Engineer: What are we starting from, and how does it sit?

The target is an RNA 2'-phosphotransferase from the Rhizobium/Agrobacterium group: MNEDRATIISKTLSRVLRHNPGANGGVVIDPQGFTDLATFVPHLNTLRPFTEAPVSLEEIEEVVDGDFKKRFQIAGGRIRAYSGHSFSVEIGGVAFHPAGPLYFGTTERSREVLEHGLTVSKKLKVRLSHSFQEARSVALARPGDQPLIIEVDAERLADDGASFELLPNGEIVTDPIGPKYLTEARKHDAFHLPRP

The starting design is an 86-residue minibinder: MRKIKLIVRLPKEYRDWTAFEASMAVFDKFDLDEDDDIDSKVSNIKKHVFKDYVEVEIEFDIEFLDDYELLVKLLKKKGLKIKISF

Structure prediction before any mutation:
């Protein structure tokens, strides 16, 4: 499949699975974010641009399998997006109790989180990284800004009653985090950033 | 929580498009399709049909200041009209 076709499919998957739920001519999405591929593929083919160039299940599977960002899951004849929904979903994962710190990658412009916490809207979860380097990679994906890596005292947070889940795509999710659990992670090579 | 509302007028032939399809056309027309970063921040999509045009409203809920500043900068660079609220 050519790269332009794959991009069109990927963008459409993201937008339908995140923003086009059932009652307004969209797809039926269950509380965990899944929809049935047998009804989903025909639905996509009612949408522009696929009315002129229908998408196949094989093309969708190729896009999902090749997605470096691991944005989608196909399981048991169903598909979902892992994040970005404009409605509430419970993606679900394997619950665990962190035994050490976790990390959040952001930029210096968001330094206020150290004072106010990592707050999220009712539809979002806080997404955390396993390591300083993983969080730094997330932060560096943001154009033009100096990275800020935040260390989360995740063991203490979990001891205080917070739930942590590991999603099937490897992301760690939790609820909003108050500022008392957050510190700037400078003990790693934060000052050795690649030059532009 | 920071909210951005993007309002775009489209030609009247979009009146038969769903709000979702019209929003895809907005993203394509203004080249807003970096990966899924901007799309992942969409919180609401509405379409209003008028006699000679269609208005598409796309609302974004932005948790973090860096994401907010990037989105505002991008939309303003594209010449788009936005409304901001908390």
């Amino acid at each position: 499949m050519n790269e332009d076709r794959a991009t069109i499919i990927s963008k459409t998957l993201s937008r339908v699975l995140r923003h086009n739920p059932g009652a307004n001519g969209g797809v039926v999405i269950d509380p965990q974010g899944f929809t049935d591929l047998a009804t989903f593929v025909p639905h996509l083919n009612t949408l522009r641009p696929f009315t002129e160039a229908p998408v196949s299940l094989e093309e969708i599977e190729e896009v999902v399998d090749g997605d470096f960002k691991k944005r989608f899951q196909i399981a048991g004849g169903r598909i979902r997006a892992y994040s970005g929904h404009s409605f509430s979903v419970e993606i679900g994962g394997v619950a665990f109790h962190p035994a050490g710190p976790l990390y959040f990658g952001t930029t210096e412009r968001s330094r206020e989180v150290l004072e106010h916490g990592l707050t999220v809207s009712k539809k979002l979860k806080v997404r955390l990284s396993h390591s300083f380097q993983e969080a730094r990679s997330v932060a560096l994906a943001r154009p033009g800004d100096q990275p800020l890596i935040i260390e989360v005292d995740a063991e203490r947070l979990a001891d205080d009653g917070a739930s942590f889940e590991l999603l099937p795509n490897g992301e760690i999710v939790t609820d909003p985090i108050g500022p008392k659990y957050l510190t700037e992670a400078r003990k790693h090579d934060a000052f050795h950033l690649p030059r532009p | 929580m920071r909210k951005i509302k993007l309002i775009v007028r489209l030609p009247k032939e979009y009146r038969d498009w769903t709000a979702f399809e019209a929003s895809m056309a907005v993203f394509d027309k203004f080249d807003l399709d970096e990966d899924d970063d901007i799309d992942s921040k969409v919180s609401n999509i509405k379409k209003h049909v008028f006699k000679d045009y269609v208005e598409v409203e796309i609302e974004f809920d932005i948790e973090f200041l860096d994401d907010y500043e990037l989105l505002v900068k991008l939309l303003k660079k594209k010449g788009l009209k936005i409304k901001i609220s908390f």

Analyst: All structures and binding effects here are computed predictions, not measurements. The binder's first two helices lie against the target's Arg15, Arg18 and His19. Its third helix brings acidic side chains to target Arg109 and Arg142, while binder Phe64 rests on target Phe104, Val113 and Leu118. This design is our first incumbent.

Engineer: What do the loop substitutions D35E and E63R do together?

Analyst: They are predicted to diminish binding sharply, leaving no reliable pose. Binder Asp35 has no lasting contact, whereas Glu63 hydrogen-bonds to target Ser121 and lies against Val120 and Leu124. Arginine may suit this basic surface poorly, but the two effects cannot be separated.

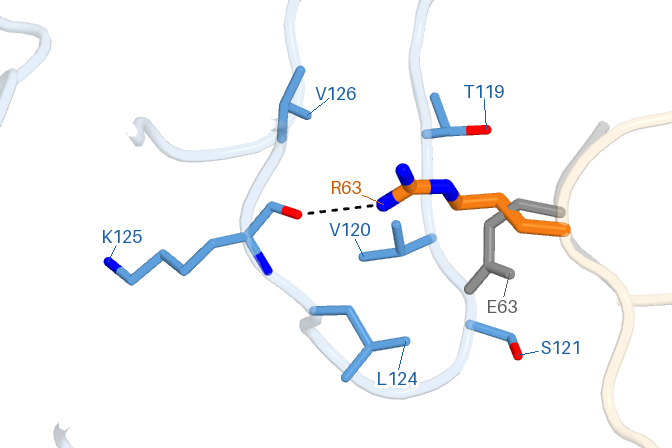
E63R near target Val120, Ser121 and Leu124, with the old side chain gray, the new one orange and target residues blue. Here and below, any dashes link polar atoms that lie close in one sampled model; the text counts only contacts that most of the models share.

Engineer: And D39E, in the second helix?

Analyst: It is computed to be unfavorable. Binder Asp39 forms a salt bridge with target Arg18, hydrogen-bonds to His19 and touches Arg15. Glutamate keeps the charge, yet the placement becomes uncertain, suggesting that its extra carbon overshoots these partners.

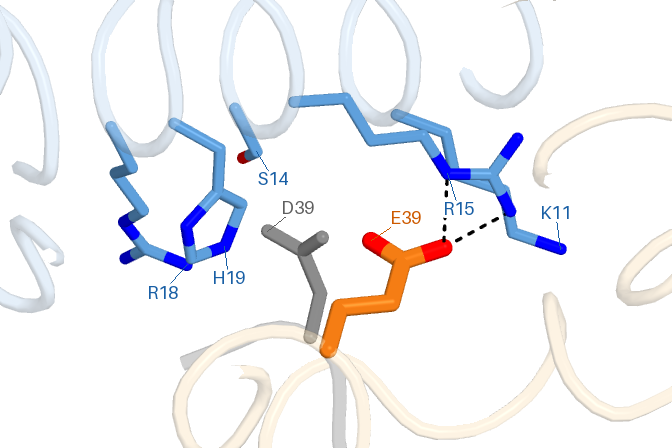
D39E beside target Arg15, Arg18 and His19.

Engineer: How about V42H, in the following loop?

Analyst: That is predicted to be harmful. Binder Val42 nestles against target His19, and with histidine no dependable pose emerges. A flat, polar ring may fit here less well than a branched hydrocarbon.

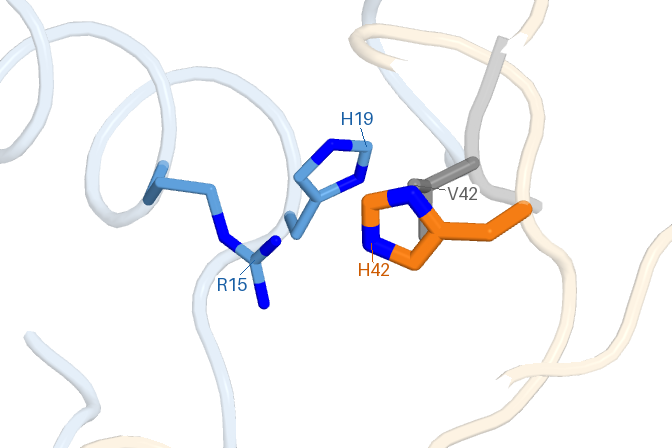
V42H with target Arg15 and His19.

Engineer: What happens with D67A, in the third helix?

Analyst: The substitution is predicted to diminish binding greatly. Alanine cannot make binder Asp67's salt bridge to target Arg142, and the complex is no longer well defined. That charge pair probably helps anchor the helix.

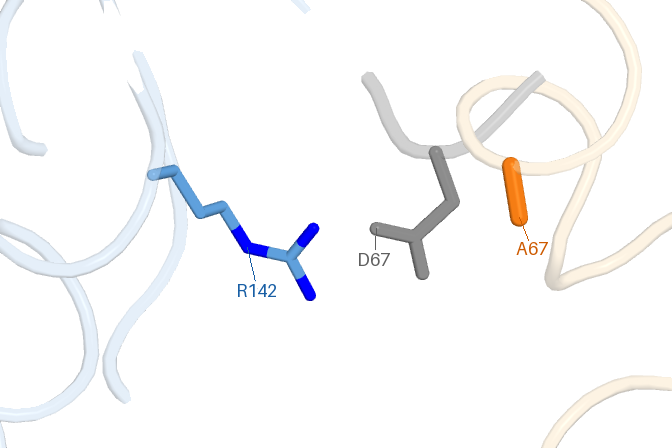
D67A opposite target Arg142.

Engineer: And S43A, on the second strand?

Analyst: It is predicted to be harmless, with no gain. Binder Ser43 only grazes target Ser86 and Lys123, and alanine still grazes Ser86, so the hydroxyl seems dispensable. The incumbent stays.

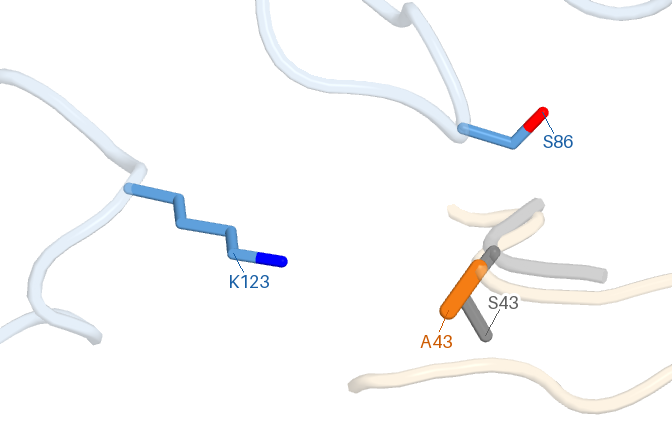
S43A near target Ser86 and Lys123.

Engineer: What does E21K do in the first helix?

Analyst: The charge reversal is computed to be neutral and is not kept. Binder Glu21 lies against target Leu47 and pairs with Arg48. Lysine loses the salt bridge but keeps the Leu47 contact, so the charge appears optional.

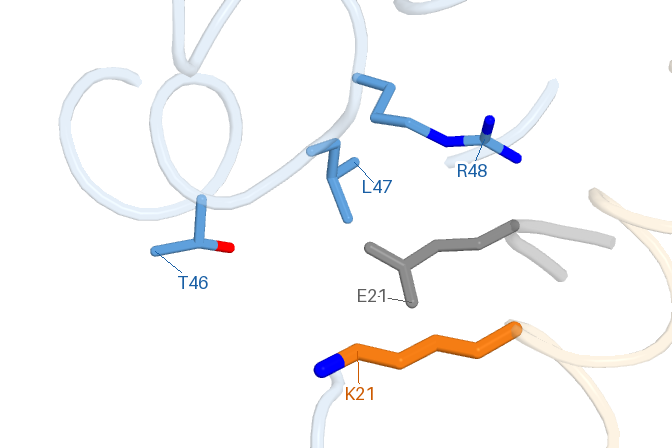
E21K beside target Leu47 and Arg48.

Engineer: And E21D?

Analyst: It is computed to be strongly unfavorable, with no trustworthy pose. Glutamate and lysine both reach target Leu47, which suggests that length matters more than charge. Aspartate is also a poorer helix former.

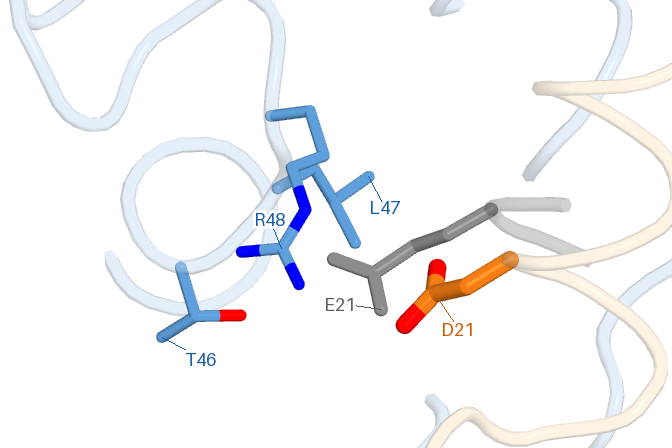
E21D beside target Leu47 and Arg48.

Engineer: What about D33Q with D66L?

Analyst: This design is predicted to diminish binding, and its position is unresolved. Binder Asp33, in a loop, pairs with target Lys11. Asp66, in the third helix, pairs with target Arg142 and hydrogen-bonds to Thr106, Thr107 and Ser110. Both charges go, and leucine's side chain cannot hydrogen-bond, but either substitution could be responsible.

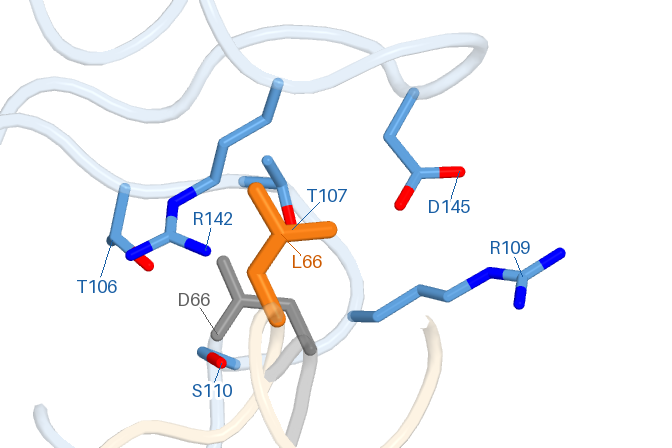
D66L among target Thr106, Thr107, Ser110 and Arg142.

Engineer: How does L65Y fare, in that same helix?

Analyst: It is predicted to be harmless but no better. Tyrosine leans on target Arg109 as leucine does, so either bulky side chain seems to serve. A new salt bridge elsewhere, from binder Asp28 to target Arg15, brings no net benefit. Leucine stays.

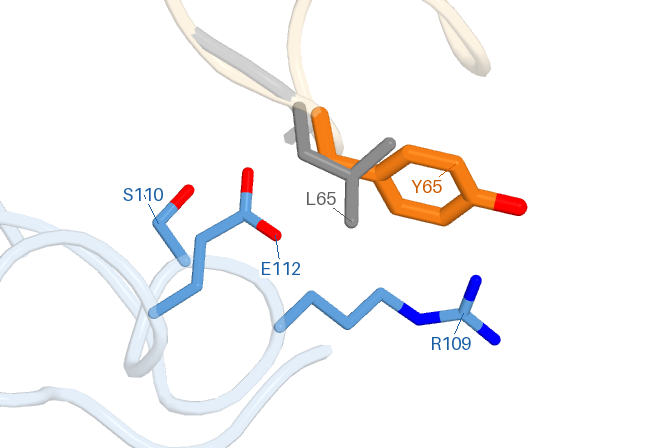
L65Y next to target Arg109.

Engineer: And F20G with D36E, in the first and second helices?

Analyst: Together they are predicted to boost binding, and this design becomes the incumbent. Binder Phe20 presses on target Arg15, Val16 and Asn20, whereas glycine only brushes Arg15, Ala23 and Asn24. Binder Asp36 pairs with target Arg18; Glu36 instead touches Pro143, and binder Asp37 takes over the pairing. Removing the ring may let the helix settle closer, though neither substitution can be credited alone.

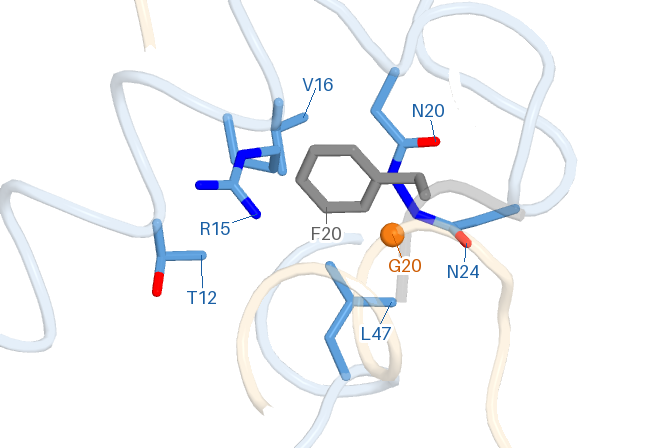
F20G near target Arg15, Val16, Asn20 and Asn24.

Engineer: What do D39H and E63L do on that background?

Analyst: They are predicted to be very harmful, and no credible pose remains. In the incumbent, binder Asp39 pairs with both target Arg15 and Arg18, and Glu63 hydrogen-bonds to target Ser121. Histidine removes the charge facing those arginines, a plausible cause, but leucine may contribute.

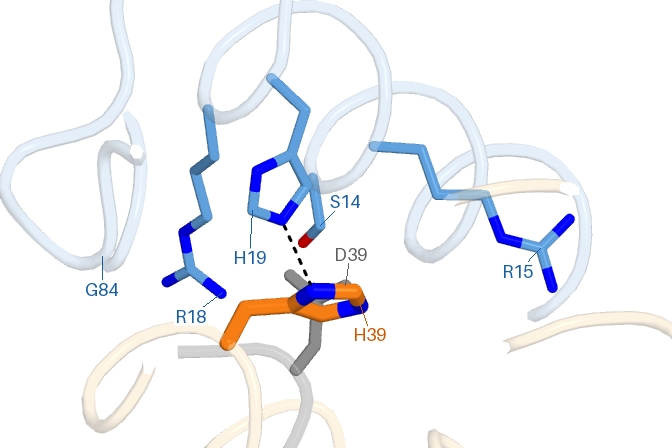
D39H with target Arg15, Arg18 and His19.

Engineer: What about V42I?

Analyst: It is computed to be favorable and joins the incumbent. Isoleucine keeps valine's contact with target His19 and also reaches Arg15. Elsewhere, binder Arg2 pairs with target Glu112, and binder Asp39 touches target Ser14. Unlike histidine, isoleucine adds size while staying branched and nonpolar, which probably fills the space better.

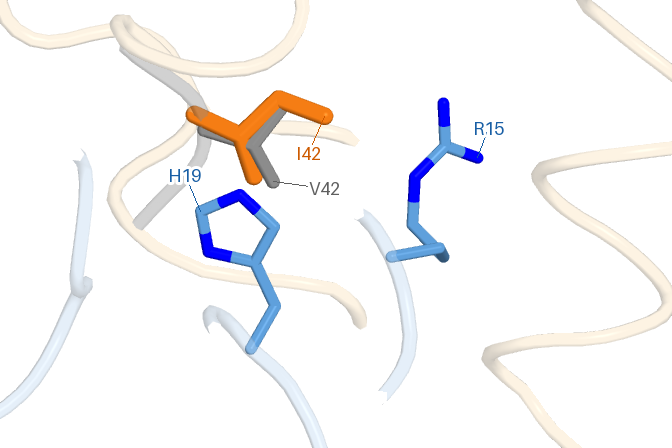
V42I with target Arg15 and His19.

Engineer: And D39S?

Analyst: Serine is predicted to diminish binding severely, leaving the pose in doubt. It cannot replace the salt bridges to target Arg15 and Arg18. Taken with the glutamate result, this implies that the site needs both aspartate's charge and its short reach.

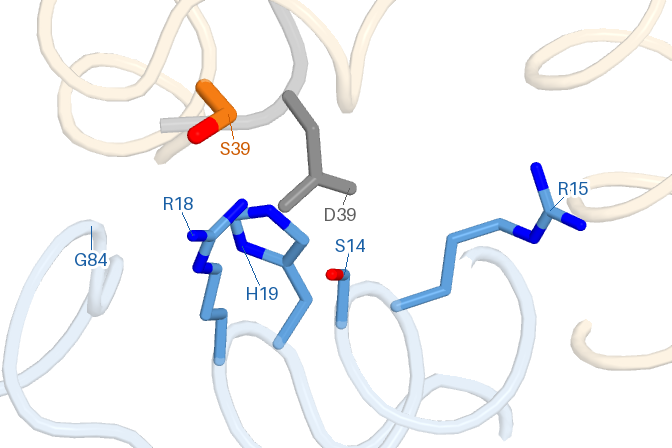
D39S near target Ser14, Arg15, Arg18 and His19.

Engineer: How do E34D and S40M do together?

Analyst: They are computed to be highly unfavorable, with no settled placement. Binder Glu34, in a loop, makes no persistent contact, and Ser40, in the second helix, only skims target Arg18 and Gly84. Methionine might crowd that spot, but the contacts don't explain the loss.

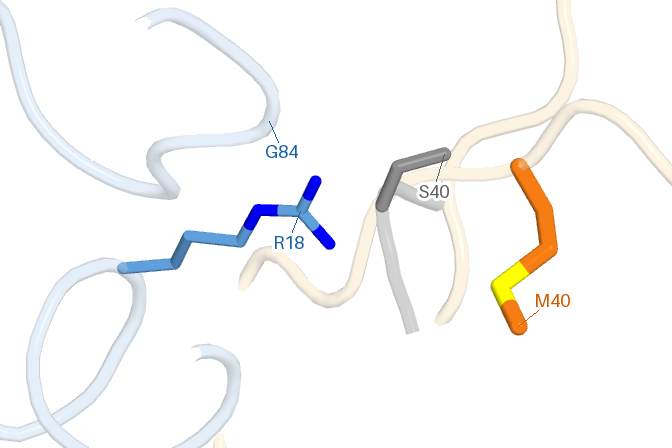
S40M near target Arg18 and Gly84.

Engineer: What does E63S do?

Analyst: It is predicted to be helpful and is carried forward. By now binder Glu63 only rests on target Val120, as serine does too. Binder Phe64 gains contact with Val120, Ile45 meets target Ala23, and Ile42's backbone hydrogen-bonds to target His19, although Asp37 loses its bridge to Arg18. A smaller side chain may allow closer seating; the designs containing the bulkier arginine or leucine fit that idea without proving it.

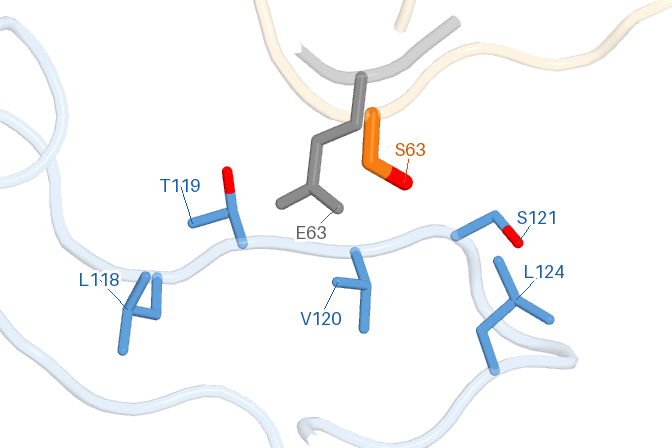
E63S beside target Val120 and Ser121.

Engineer: And D67E?

Analyst: It is computed to be neutral, so aspartate stays. Glutamate keeps the salt bridge to target Arg142 and also packs against it, while binder Thr18, Ala19 and Gly20 lose their contacts with target Ala23. Given the alanine result, charge seems to matter more than length here.

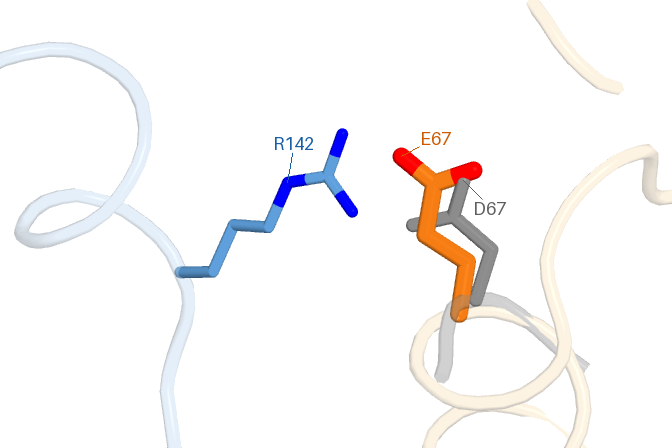
D67E opposite target Arg142.

Engineer: Which design is best overall?

Analyst: The one carrying F20G, D36E, V42I and E63S, which is predicted to boost binding greatly over the start and has a confidently modelled interface. Its Gly20 makes a backbone hydrogen bond with target Ala23, and its Glu36 now pairs with target Lys69.

Its sequence is: MRKIKLIVRLPKEYRDWTAGEASMAVFDKFDLDEDEDIDSKISNIKKHVFKDYVEVEIEFDISFLDDYELLVKLLKKKGLKIKISF

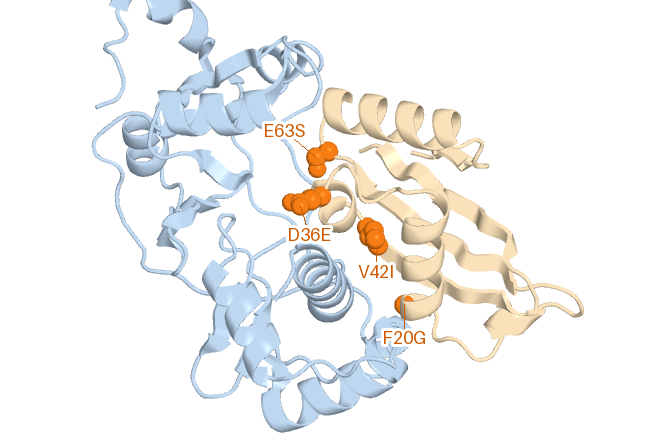
The final complex, with the target pale blue, the binder pale orange and side chains that differ from the start as orange spheres.

Engineer: So what does this target want from a binder?

Analyst: The predictions favor well-placed acids facing its arginines: aspartate specifically at binder position 39, for Arg15 and Arg18, and either acid at 67, for Arg142. Asp33 and Asp66 look worth keeping, though they change only as a pair. They also favor isoleucine at 42 against target His19, small serine at 63, a side chain at 21 long enough to reach target Leu47, and Gly20 together with Glu36. Binder Phe64 covers a hydrophobic patch but is never varied, while 43 and 65 tolerate the alternatives tried. Avoid lengthening or neutralizing Asp39, removing the charge at 67, aspartate at 21 and histidine at 42.